A methionine near the start of a helix was the landmark of this site, touched by both chains of the starting antibody Fv. The target was a PTS sugar transporter subunit IIB from Aerococcus christensenii. All structures and binding effects described here were predicted, not measured.

Target sequence: MIHIILACAAGMSTSMLVTQMQKAAKTQEEEVSIRAISTSEIDHVVATEKVDLILLGPQVKYQEKTIKERVQSQGVPVAVIAMSDYGRMDGKAVLKAALQMIKG

Starting Fv: VH: EVQLVESGGGLVQPGGSLRLSCAASGFTLSDYHMVWVRQAPGKGLEWVAFINKYGRSKYYADTMKGRFTISRDNSKNTLYLQMNSLRAEDTAVYYCTRIENVHNALDVWGQGTLVTVSS VL: DIQMTQSPSSLSASVGDRVTITCSASSSVTIVYWYQQKPGKSPKPWIYRDWSLESGVPSRFSGSGSGTDFTLTISSLQPEDFATYYCQHYGDTGLTFGQGTKVEIK

That methionine, Met12, shared its helix with Met16, Thr19, Gln20 and Lys23; another helix carried Gly87 and Arg88. Target residues have no prefix, while H: and L: mark the binder's heavy and light chains, each numbered sequentially.

## Round 1: both chains

The first variant was H:H33F/H:N104L/L:T30F/L:I31L. H:His33 had rested on Ser15 and Met16 and hydrogen-bonded to Thr19. H:Asn104 had touched Met16 and Gln20, L:Thr30 Gly87, and L:Ile31 Arg88.

It was predicted to bind more tightly than the start and became the current lead. H:Phe33 kept its neighbours without the hydrogen bond, both leucines reached Met89, and L:Phe30 spread across Ser84, Gly87 and Arg88. Broader nonpolar contact probably helped, though no substitution was tested alone.

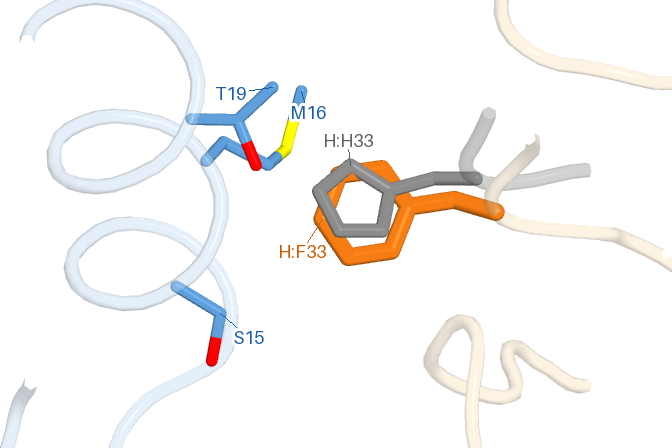
H:H33F beside Ser15, Met16 and Thr19, with the old side chain gray, the new one orange and target residues blue. Dashes in these pictures mark polar contacts in a single prediction; the text follows the consensus of the predictions, so the two can differ.

## Round 2: CDR-L3

L:D92H/L:T93F replaced an aspartate hydrogen-bonded to Met12 and Ser13, largely backbone to backbone, and a threonine that grazed Met12.

Predicted binding remained comparable, and the lead stayed. L:His92 kept those bonds and added one to the Ala9 backbone, and both rings met Gly11. The extra contacts brought no evident benefit.

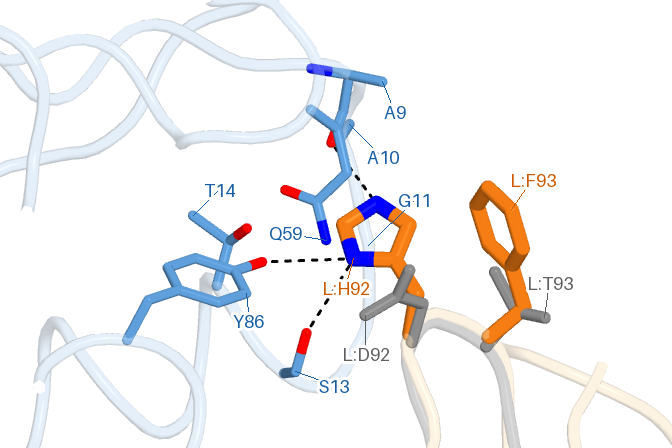
L:D92H/L:T93F near Ala9, Gly11 and Ser13.

## Round 3: CDR-H2

In H:S57D/H:Y59L, the serine had made no lasting contact, while the tyrosine had lain against Gly11 and Met12, hydrogen-bonding to their backbone.

The modelled interface became stronger, making this the current lead. H:Leu59 touched only Met12, and H:Asp57 stayed clear of the target. Nearby, H:Asn52 and H:Lys53 gained hydrogen bonds to Ser15 and Thr19, respectively, so the benefit may have been indirect.

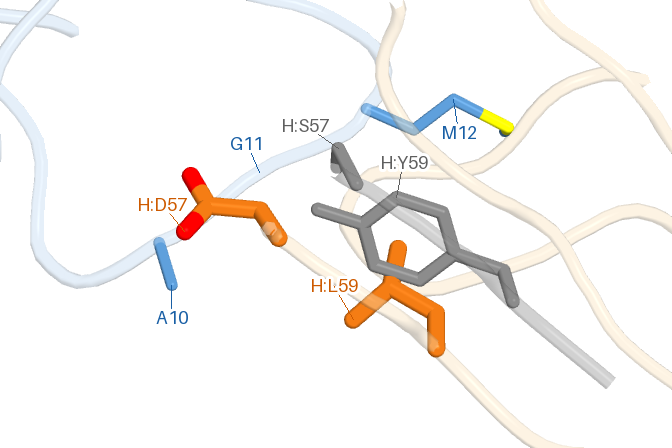
H:S57D/H:Y59L with Ala10, Gly11 and Met12.

## Round 4: three loops

H:Y54M/H:N101R/L:R49I changed three hydrogen-bonding residues. H:Tyr54 had bonded to Thr19 and Gln22, H:Asn101 through its backbone to Gln20, and L:Arg49 to the Arg88 backbone.

Expected affinity was far lower, and the variant, which could not be placed reliably, was dropped. Methionine and isoleucine cannot replace polar side-chain bonds, and H:Arg101 may have been repelled by Lys23.

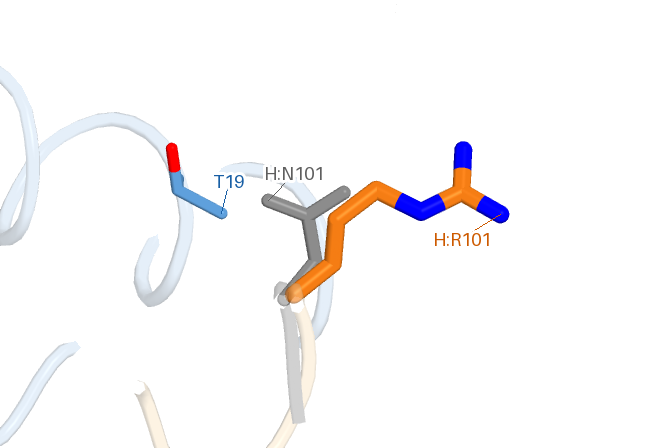
H:N101R near Thr19, laid onto the lead's pose.

## Round 5: CDR-H3 and CDR-L3

Next came H:L104P/L:D92G/L:G94R. H:Leu104 had contacted Met16, Gln20 and Met89, L:Asp92 had paired with the Met12 backbone, and L:Gly94 had brushed Met12.

This variant was predicted to bind far less tightly, with no dependable binding geometry, and was discarded. Proline restricts a backbone, glycine loosens it, and arginine needs room, so either loop might have lost its shape.

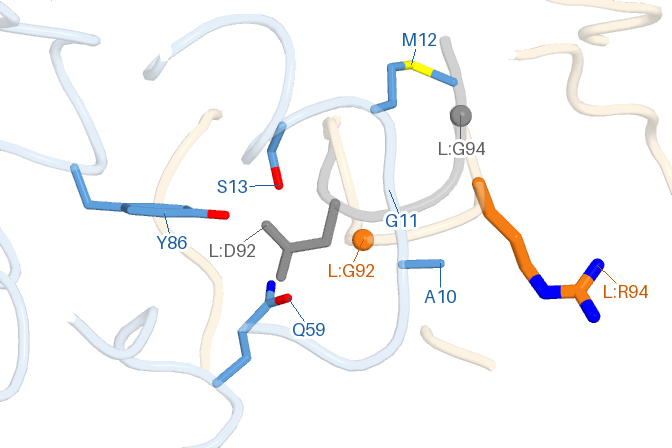
L:D92G/L:G94R near Met12, Ser13 and Gln59.

## Round 6: CDR-H2 aromatics and leucine

H:F50M/H:Y54L/H:L59R altered H:Phe50 and H:Leu59, both against Met12, and H:Tyr54, which had touched Ser15 and bonded to Thr19 and Gln22.

Computed binding deteriorated sharply, no trustworthy complex emerged, and the lead was kept. Losing the tyrosine's hydrogen bonds or putting a charge beside nonpolar Met12 could have been responsible.

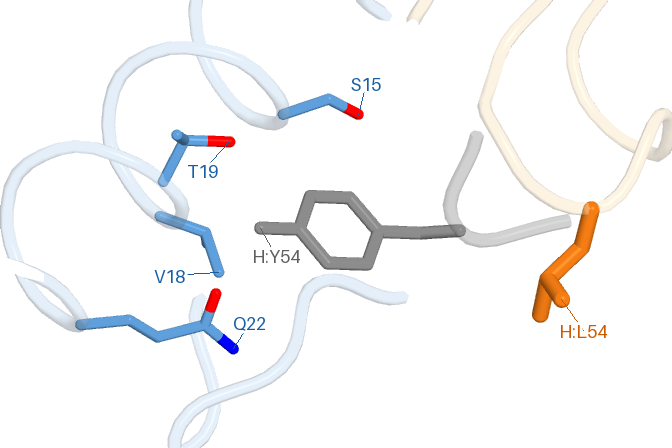
H:Y54L near Ser15, Thr19 and Gln22, laid onto the lead's pose.

## Round 7: light-chain loops

Before L:F30Y/L:L31H/L:G94D, L:Phe30 had covered Ser84, Gly87 and Arg88, L:Leu31 had met Arg88 and Met89, and L:Gly94 had skimmed Met12.

The predicted interface became much weaker and its arrangement uncertain, so nothing was carried forward. All three substitutions added polarity, which may have been costly to bury beside the methionines.

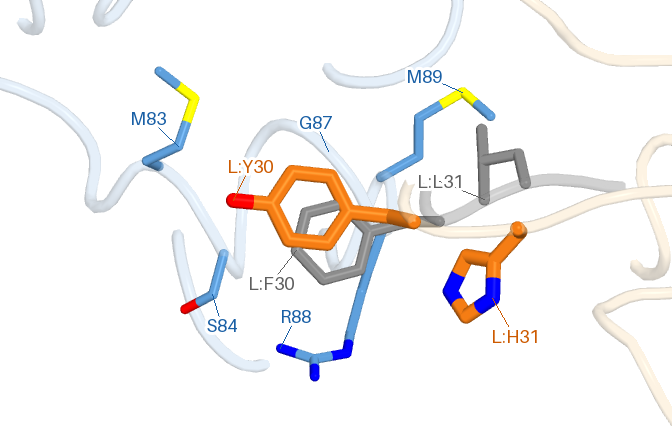
L:F30Y/L:L31H near Ser84, Gly87, Arg88 and Met89.

## Round 8: CDR-H1 and CDR-H3

H:F33K/H:V102Y replaced a ring lying on Ser15 and Met16 and a valine whose backbone bonded to Lys23.

Modelled affinity was far lower, without a credible placement, and the lead stood. Lysine probably suited the Met16 surface poorly, although the bulkier H:Tyr102 could also have interfered.

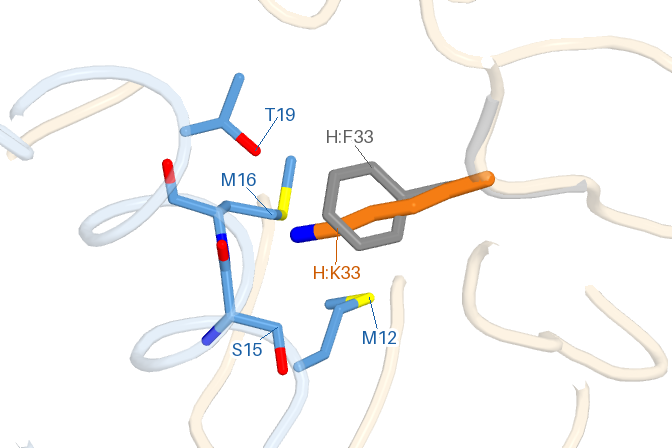
H:F33K near Ser15, Met16 and Thr19, laid onto the lead's pose.

## Round 9: beside the methionines

H:I99V/L:L95M made conservative changes to the isoleucine against Met16 and the leucine against Met12.

The variant was predicted to bind less tightly and was set aside. Both positions kept their partners, but H:Asn52 lost its bond to Ser15, and H:Lys53 its bond to Thr19. A shorter valine or more flexible methionine may have shifted the fit.

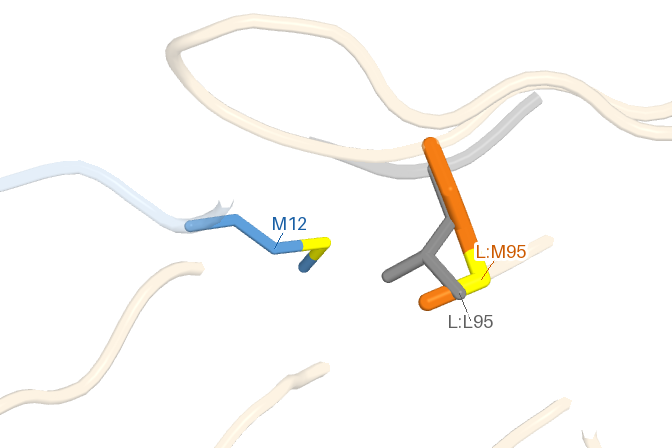
L:L95M beside Met12.

## Round 10: along the helix

In H:L59Y/H:N101D/L:T93N, H:Leu59 had touched Met12, H:Asn101 had met Thr19 and bonded to Gln20, and L:Thr93 had grazed Ala10.

Predicted binding improved, giving a new current lead. H:Asp101 formed a salt bridge with Lys23, the restored H:Tyr59 regained its bonds to the Gly11 and Met12 backbone, and L:Asn93 made only light contact. Charge pairing and the tyrosine's bonds plausibly outweighed the loss of the H:Asn52 and H:Lys53 bonds.

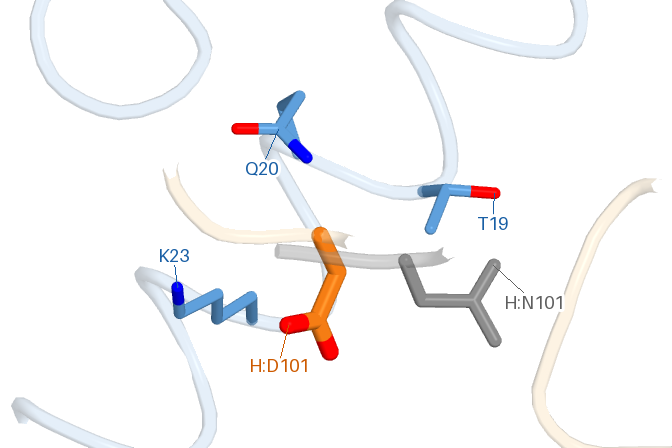
H:N101D near Thr19, Gln20 and Lys23.

## Round 11: around Gly11

H:Y59T/L:N93L exchanged the tyrosine bonded to Gly11 and Met12 and the asparagine loosely adjoining Ala10 through Met12.

The computed interface became weaker, and the lead was retained. H:Thr59 scarcely reached Gly11 and Met12, and L:Leu93 only brushed Ala10. Threonine seemed too short to provide either tyrosine's bonds or leucine's packing.

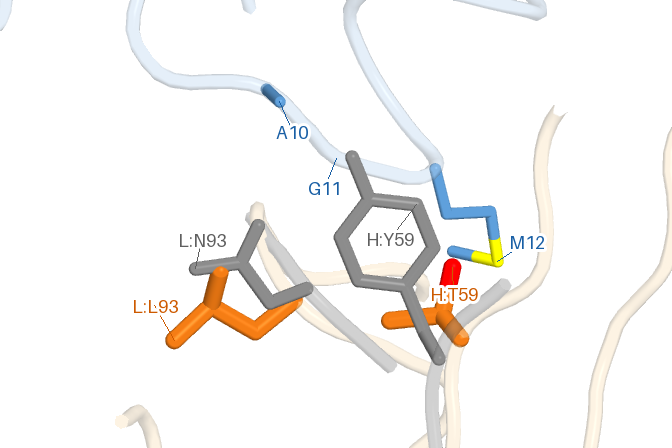
H:Y59T/L:N93L near Ala10, Gly11 and Met12.

## Round 12: CDR-L1 and CDR-L3

L:F30H/L:D92E/L:G94S changed the ring spanning Met83, Ser84, Gly87 and Arg88, the aspartate paired with the Met12 and Ser13 backbone, and the glycine near Met12.

Expected affinity was lower, so the variant was dropped. L:Glu92 and L:Ser94 preserved their contacts, but L:His30 lost Met83 and Ser84. That smaller footprint may have mattered, as may the heavy chain's lost Lys23 salt bridge and reduced contact with Met16.

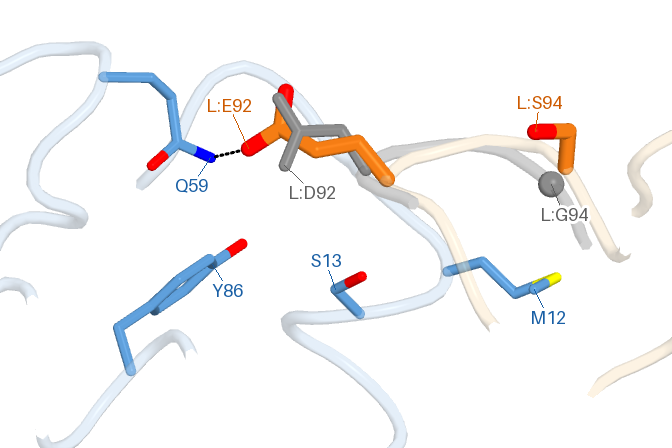
L:D92E/L:G94S near Met12, Ser13 and Gln59.

## Round 13: around Met12

The substitutions were H:F50V/L:L31M/L:Y90M/L:D92N. H:Phe50 and L:Tyr90 had both contacted Met12 and Met16, L:Leu31 had met Arg88 and Met89, and L:Asp92 had bonded to Met12 and Ser13.

This variant was predicted to bind about as tightly as the lead, which stayed. H:Val50 and L:Met90 gave up Met16 but kept Met12, and L:Met90 reached Met89. L:Met31 and L:Asn92 retained their partners. Nonpolar cover for Met12 apparently did not require these rings.

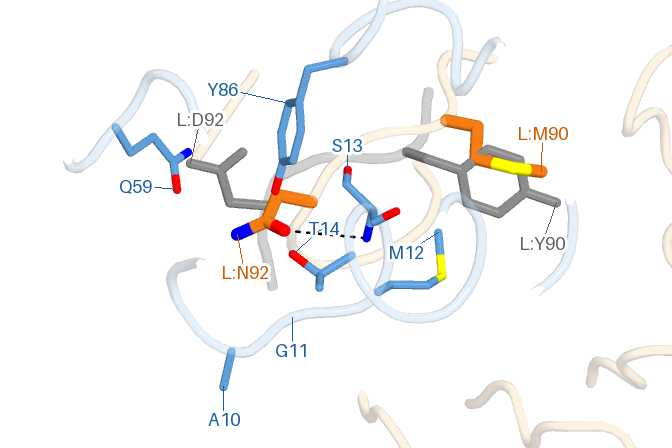
L:Y90M/L:D92N near Gly11, Met12 and Ser13.

## Round 14: across the interface

H:Y59N/H:L104P/L:D92S replaced the tyrosine on Gly11 and Met12, the leucine on Met16, Gln20 and Met89, and the aspartate bonded to Met12 and Ser13.

Modelled binding deteriorated greatly, with no reliable structure for the complex, and the lead held. H:Pro104, shared with round 5, was a natural suspect, but was never tested alone.

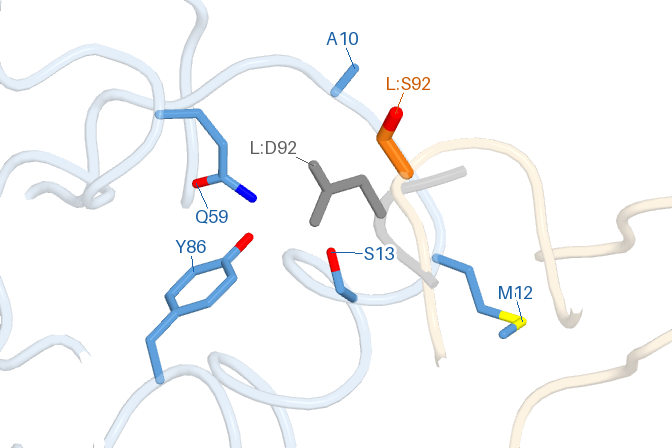
L:D92S near Met12, Ser13 and Gln59.

## Round 15: CDR-H3

In H:V102D/H:L104Y, the valine had only grazed Gln20 and Lys23, while the leucine had lain against Met16, Gln20 and Met89.

The predicted interface became stronger, and the variant took the lead. H:Asp102 formed a salt bridge with Lys23. H:Tyr104 kept leucine's contacts and hydrogen-bonded to Gln20 and the Met16 backbone, while L:Asp50 gained a salt bridge with Arg88. Adding polar bonds without sacrificing packing probably explained the gain.

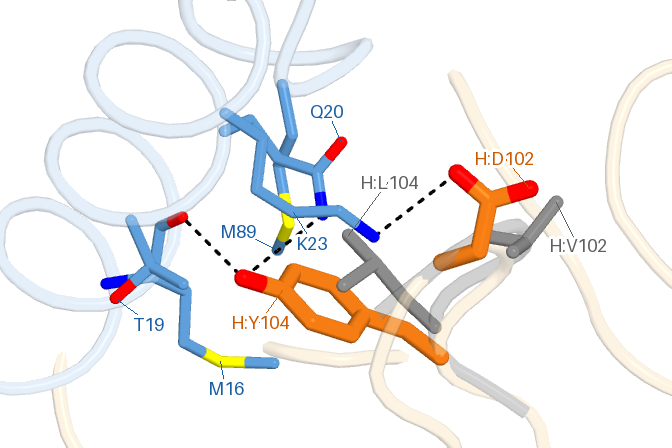
H:V102D/H:L104Y near Met16, Gln20, Lys23 and Met89.

## What the target favored

The round 15 design was the best overall, predicted to bind far more tightly than the start, with a confidently modelled interface. It carried H:H33F/H:S57D/H:N101D/H:V102D/H:N104Y/L:T30F/L:I31L/L:T93N.

Final Fv: VH: EVQLVESGGGLVQPGGSLRLSCAASGFTLSDYFMVWVRQAPGKGLEWVAFINKYGRDKYYADTMKGRFTISRDNSKNTLYLQMNSLRAEDTAVYYCTRIEDDHYALDVWGQGTLVTVSS VL: DIQMTQSPSSLSASVGDRVTITCSASSSVFLVYWYQQKPGKSPKPWIYRDWSLESGVPSRFSGSGSGTDFTLTISSLQPEDFATYYCQHYGDNGLTFGQGTKVEIK

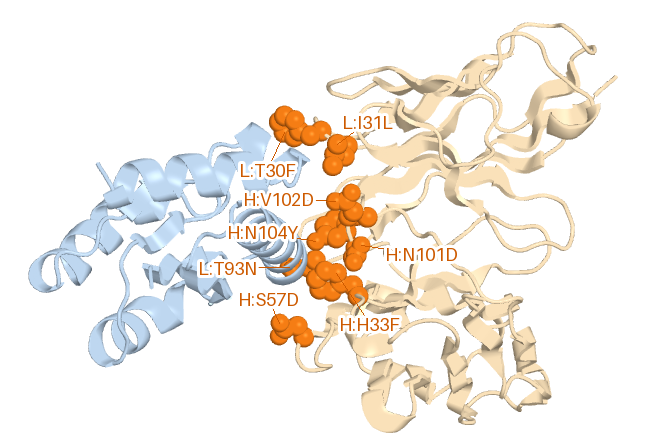
The final complex, with the target pale blue, the binder pale orange and side chains differing from the start as orange spheres.

The predictions favored nonpolar cover for Met12 and Met16, supplied by H:Phe33, H:Phe50, H:Ile99, L:Tyr90 and L:Leu95, and by L:Phe30 and L:Leu31 for the helix around Arg88. Tyrosine suited H:104, where it both packed and hydrogen-bonded; H:59 did well with tyrosine or leucine. Acidic side chains at H:101, H:102 and L:50 matched Lys23 and Arg88. L:92 bonded mainly through its backbone and accepted histidine or asparagine.

The predictions argued against proline at H:104, positive charge at H:33, H:59 or H:101, more polar residues at L:30 and L:31, and short polar ones at H:59. They also favored keeping H:Tyr54 and L:Gly94. Every variant combined substitutions, so each of these preferences remained an inference.